Student: The target is the phosphotransferase system HPr enzyme.

Target sequence: MLERELIVSNRLGLHARATAKLVQTLSSFRANATLAAKGREVNAKSIMGVMLLAAGQGTSVMVRLDGEDEAEALQALVDLFERRFDEDS

Starting nanobody binder, numbered sequentially along the chain: QVQLVESGGGMVQPGGSLRLSCAASGFSFSWALLSWVRRAPGKGPEWVSYIDDEEDIILYADSVKGRFTISRDNAKNTLYLQMNSLKPEDTALYYCARELSDEGQVFYWGQGTQVTVSS

Tutor: Every structure and binding outcome here is a computed prediction, not a measurement.

Student: The first round changes binder Leu59, which lies in CDR2 against target Ala20, Val23, Gln24 and Ile47. What happens to binding when the binder carries Leu59→Val?

Tutor: Binding probably deteriorates, so the starting design stays. The variant has no reliable predicted placement, but the shorter valine may be unable to span that helical surface.

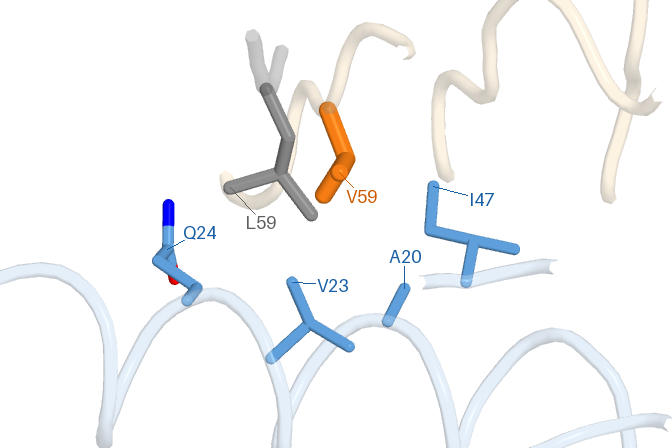
Binder Leu59→Val, with the old side chain gray, the new one orange, and target Ala20, Val23, Gln24 and Ile47 blue. In every panel, a dashed line is a polar contact in that particular model; the text goes by what most predictions agree on, which may be fewer bonds.

Student: Binder Glu99, in CDR3, rests against target Ala16. How's binding affected by Glu99→Leu?

Tutor: Very positively, the predictions say, and this becomes the best design so far. Leucine meets target Met51, while binder Ile57 loses contact with target Lys21. A nonpolar side chain probably suits this greasy patch better than a charge, which is costly to bury.

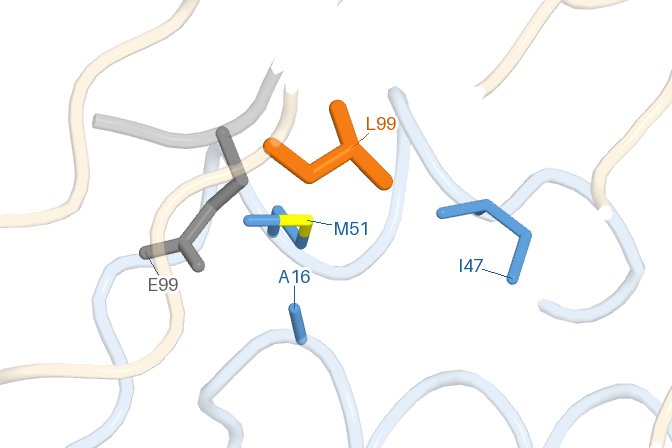
Binder Glu99→Leu with target Ala16, Ile47 and Met51.

Student: Binder Leu59 now touches target Ala20, Val23 and Gln24, and binder Phe107, in CDR3, touches target Met51. Which direction does binding move with Leu59→Asn plus Phe107→Ala?

Tutor: Steeply downward in the prediction, so neither is kept. No dependable complex emerges. Both mutations remove hydrophobic surface, a plausible cause, but their effects can't be separated.

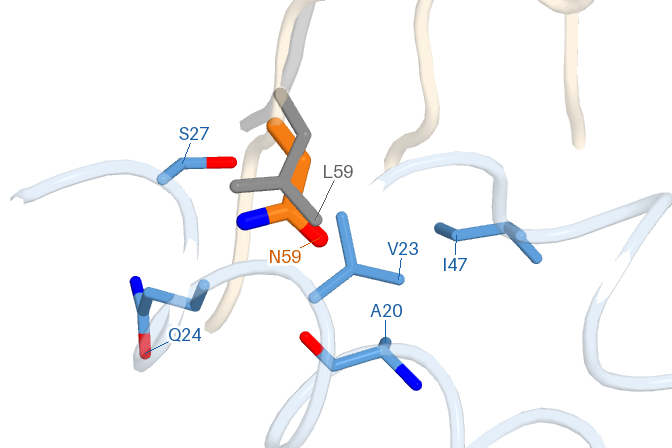
Binder Leu59→Asn with target Ala20, Val23, Gln24, Ser27 and Ile47.

Student: Binder Gln105, in CDR3, only grazes target Met51. Any binding penalty from Gln105→Asn?

Tutor: None; it's a predicted bonus, carried forward with Leu99. Asparagine sits against target Met51 and hydrogen-bonds to the backbone of target Leu14 and Met51. Being one carbon shorter seems to put its amide where both bonds can form.

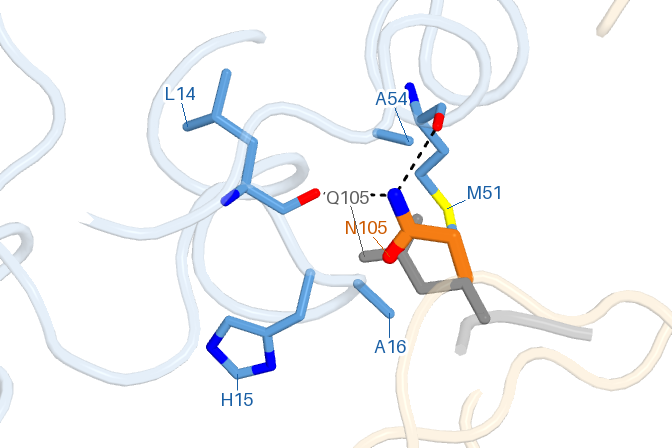
Binder Gln105→Asn with target Leu14, His15, Ala16, Met51 and Ala54.

Student: Binder Leu99 leans on target Met51. If the Leu99→Met variant were made, would it lose grip on the target?

Tutor: Yes, its grip is expected to loosen greatly, so leucine stays. Methionine reaches target Ala16, Ile47 and Met51, but binder Asn105 loses its hydrogen bond to target Leu14. The longer, more flexible chain may unsettle the loop despite touching more residues.

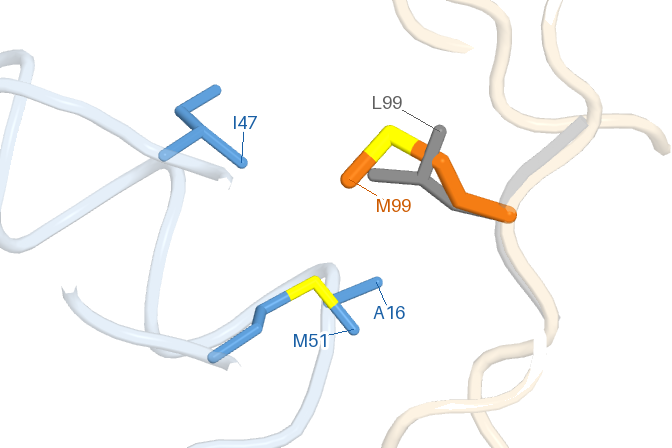
Binder Leu99→Met with target Ala16, Ile47 and Met51.

Student: Binder Tyr50, in CDR2, covers target Ala20 and Ile47, while binder Ser101, in CDR3, just brushes target His15 and Ala16. What happens to binding with Tyr50→Asn and Ser101→Gly together?

Tutor: It probably deteriorates sharply, and both are dropped. The binder's placement becomes uncertain. Losing the aromatic ring could leave a gap, and glycine could slacken the loop; either or both might be responsible.

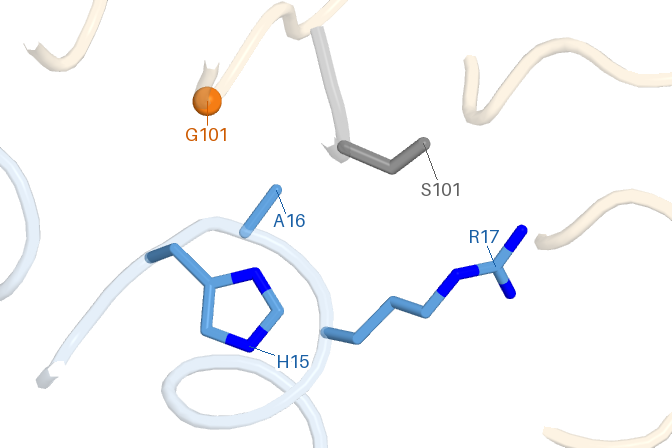
Binder Ser101→Gly, overlaid on the earlier design's pose, with target His15, Ala16 and Arg17.

Student: Binder Asn105 hydrogen-bonds to the target backbone at Leu14 and Met51. How's binding affected by Asn105→Trp?

Tutor: Negatively, as modelled, so asparagine remains. Tryptophan lies against target Leu14, His15 and Ala54 but makes neither hydrogen bond. Its broad surface apparently doesn't repay that loss.

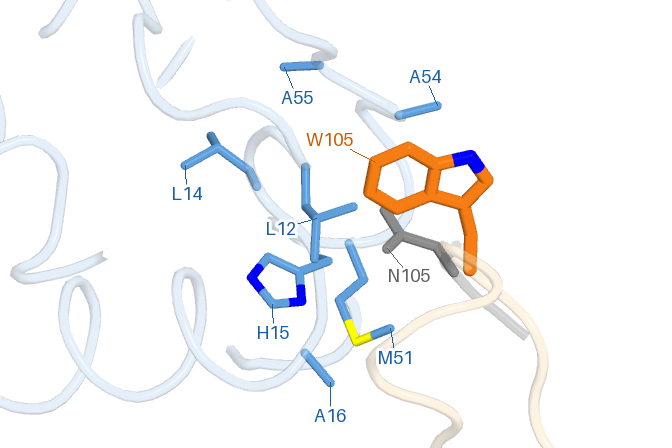
Binder Asn105→Trp with target residues including Leu14, His15, Met51 and Ala54.

Student: Binder Asp53, in CDR2, forms a salt bridge with target Arg17. Which direction does binding move with Asp53→Ala?

Tutor: Nowhere much; predicted binding stays about flat, and the best design so far keeps aspartate. Alanine hardly reaches target Arg17, but binder Glu54 takes over the salt bridge, which may explain the tolerance.

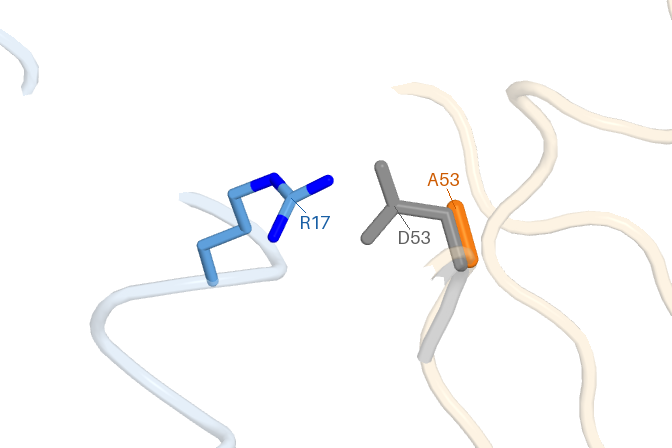
Binder Asp53→Ala with target Arg17.

Student: Back to binder Tyr50, against target Ala20 and Ile47. Any binding penalty from Tyr50→Trp?

Tutor: Yes, a large predicted penalty, so tyrosine stays. There is no trustworthy arrangement to read contacts from. Tryptophan is also aromatic, but its double ring may be too bulky for this space.

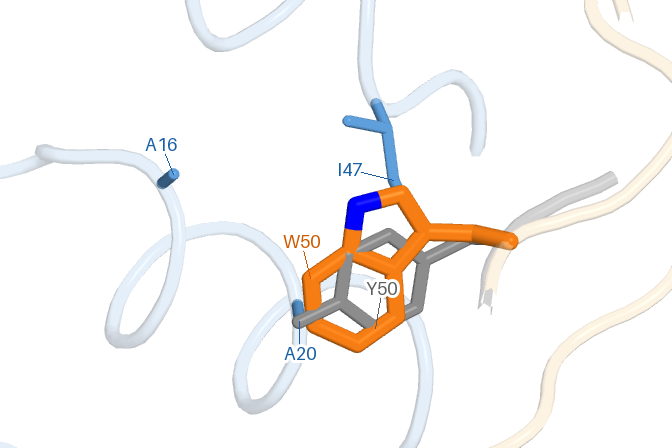
Binder Tyr50→Trp with target Ala16, Ala20 and Ile47.

Student: Binder Asn105 still holds the backbone of target Leu14 and Met51. Would an Asn105→Ile variant lose grip on the target?

Tutor: Yes, its computed grip loosens a great deal, and the mutation is set aside. Isoleucine contacts target Met51, Leu52 and Ala54, but its side chain cannot hydrogen-bond. As with tryptophan, nonpolar contact seems a poor substitute for pairing with the backbone.

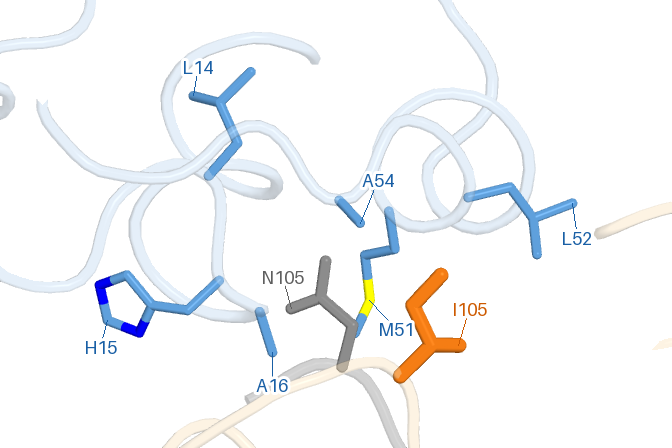
Binder Asn105→Ile with target residues including Leu14, Met51, Leu52 and Ala54.

Student: Binder Ser101 makes only glancing contact with target His15 and Ala16. What happens to binding when the binder carries Ser101→Leu?

Tutor: Binding probably gets much weaker, so serine is retained. Leucine presses against target Arg17, where a bulky nonpolar group may crowd the site while offering the charge no partner.

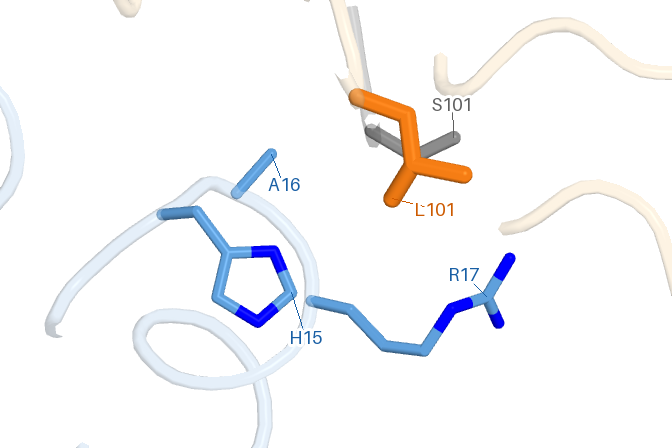
Binder Ser101→Leu with target His15, Ala16 and Arg17.

Student: Take that same serine, beside target His15 and Ala16. How's binding affected by Ser101→Lys?

Tutor: Very negatively, by prediction, and it isn't kept. A hydrogen bond forms from the lysine's backbone to target His15, but its positive charge lands near target Arg17, and binder Asn105 loses its bond to target Leu14. Repulsion and a disturbed loop are likely causes.

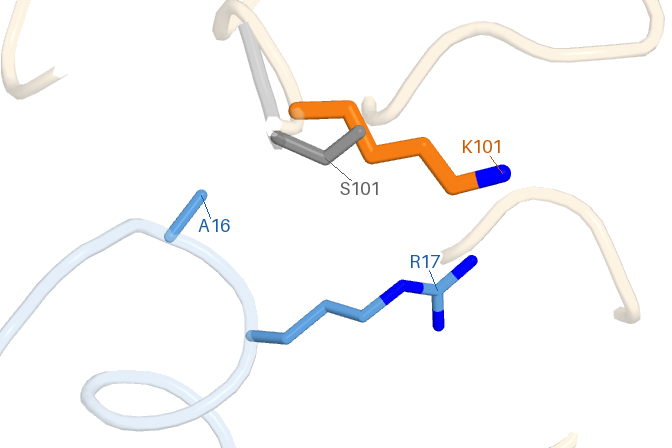
Binder Ser101→Lys with target Ala16 and Arg17.

Student: Binder Trp31, in CDR1, scarcely meets target Arg17, and binder Ser101 still skims target His15 and Ala16. Which direction does binding move with Trp31→Glu plus Ser101→Asp?

Tutor: Upward, in the prediction, and both join the best design so far. Binder Glu31 has no consistent target contact. Binder Asp101 nestles against target His15, Ala16 and Arg17, hydrogen-bonding to the histidine and to the backbone of the other two, and forming a salt bridge with the arginine. Binder Glu103 also gains contact with target Leu12.

A short, negative side chain suits backbone NH groups at the start of a helix, especially beside an arginine. That makes aspartate a plausible contributor, though this round doesn't separate the two mutations.

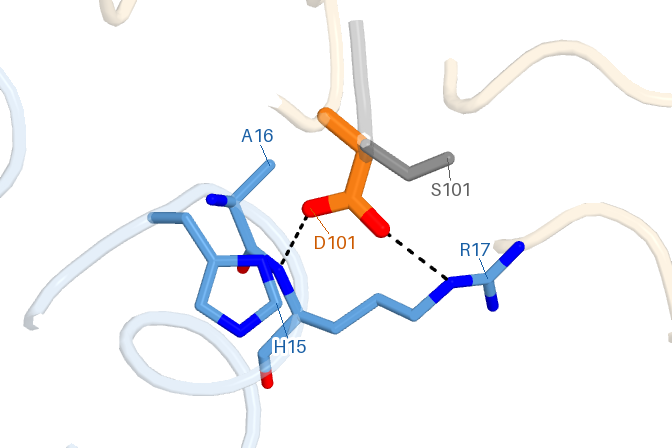
Binder Ser101→Asp with target His15, Ala16 and Arg17.

Student: Binder Leu33, in CDR1, now lies against target Arg17, and binder Leu59 against target Ala20, Val23, Gln24 and Ile47. Any binding penalty from Leu33→Thr with Leu59→Gly?

Tutor: Yes, a heavy one is predicted, so both leucines stay. The modelled binder finds no convincing position. Lost hydrophobic packing is a reasonable explanation, though each mutation's share is unknown.

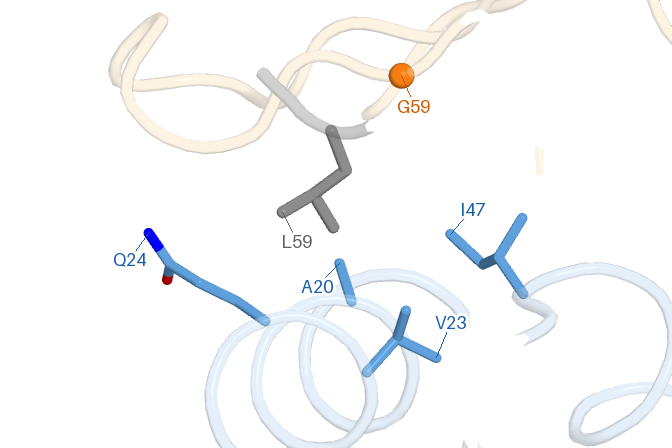
Binder Leu59→Gly with target Ala20, Val23, Gln24 and Ile47.

Student: Binder Asp101 has its polar network with target His15, Ala16 and Arg17. If the Asp101→Trp variant were made, would it lose grip?

Tutor: Yes, its grip is expected to loosen severely, so aspartate stays. Tryptophan merely rests on target His15. Binder Leu33 gains contact with target Ala16, but binder Val37 parts from target Met48, and binder Glu103 from target Leu12. The ring probably both forfeits the polar network and shifts the binder.

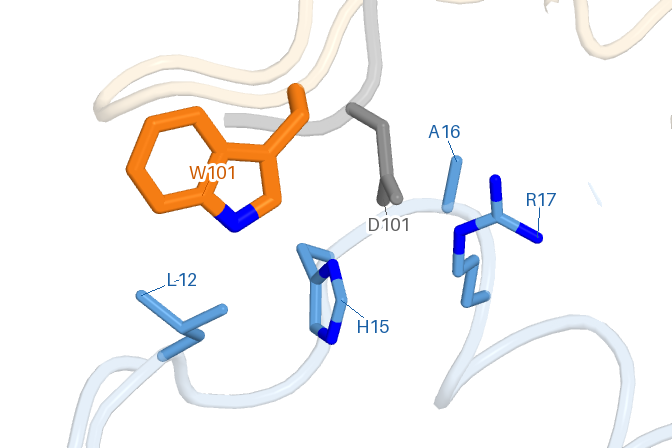
Binder Asp101→Trp with target Leu12, His15, Ala16 and Arg17.

Student: Binder Phe107 sits against target Met48 and Met51. What happens to binding with Phe107→His?

Tutor: It probably deteriorates, and phenylalanine is kept. Histidine retains only target Met48. Binder Trp47 picks up that methionine as binder Pro45 loses it, while binder Leu99 and Glu103 lose target Met51 and Leu12, respectively. A smaller, more polar ring likely fits the methionine patch less well.

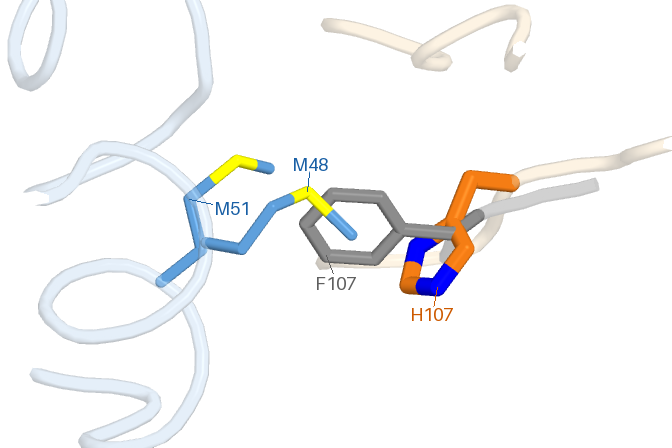
Binder Phe107→His with target Met48 and Met51.

Student: Which design comes out best overall?

Tutor: The one carrying Trp31→Glu, Glu99→Leu, Ser101→Asp and Gln105→Asn. It is predicted to bind far better than the start, with a confidently modelled interface.

Its sequence: QVQLVESGGGMVQPGGSLRLSCAASGFSFSEALLSWVRRAPGKGPEWVSYIDDEEDIILYADSVKGRFTISRDNAKNTLYLQMNSLKPEDTALYYCARLLDDEGNVFYWGQGTQVTVSS

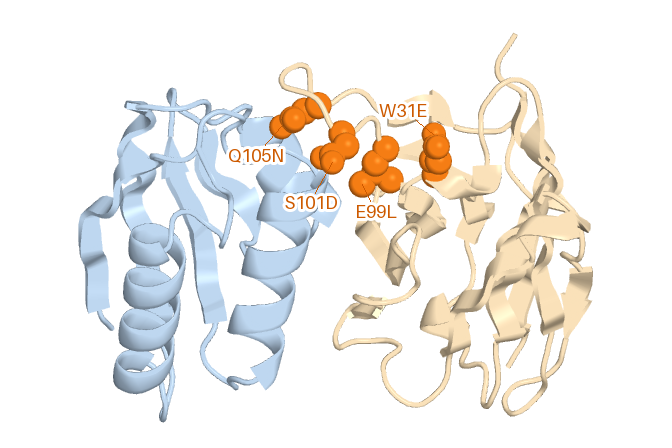
The whole final complex, with the target pale blue, the binder pale orange, and side chains that differ from the start as orange spheres.

Student: So what does this target want from a binder?

Tutor: The predictions favor well-fitted nonpolar side chains over the target's helices. Binder Leu99 covers target Ala16 and Met51, and binder Phe107 spans target Met48 and Met51. Binder Tyr50 and Leu59 share target Ala20 and Ile47, with the leucine extending to target Val23 and Gln24. The binder's framework contributes too, though no round tests it: its Val37, Pro45 and Trp109 surround target Met48, its Trp47 meets target Val23, Ser46 and Ile47, and its Asp62 pairs with target Lys45.

Around target Leu14 through Arg17, the predictions favor short polar side chains: asparagine at binder position 105 for backbone hydrogen bonds, and aspartate at 101, introduced alongside Glu31, for the helix start and its arginine. Binder Asp53 looks dispensable when a neighboring acid can stand in.

They disfavor bulky or positive residues at binder position 101, hydrophobic replacements at 105, glutamate or methionine at 99, tryptophan at 50, histidine at 107, and shortening Leu59. Matching each site's size and polarity appears to matter more than touching extra residues.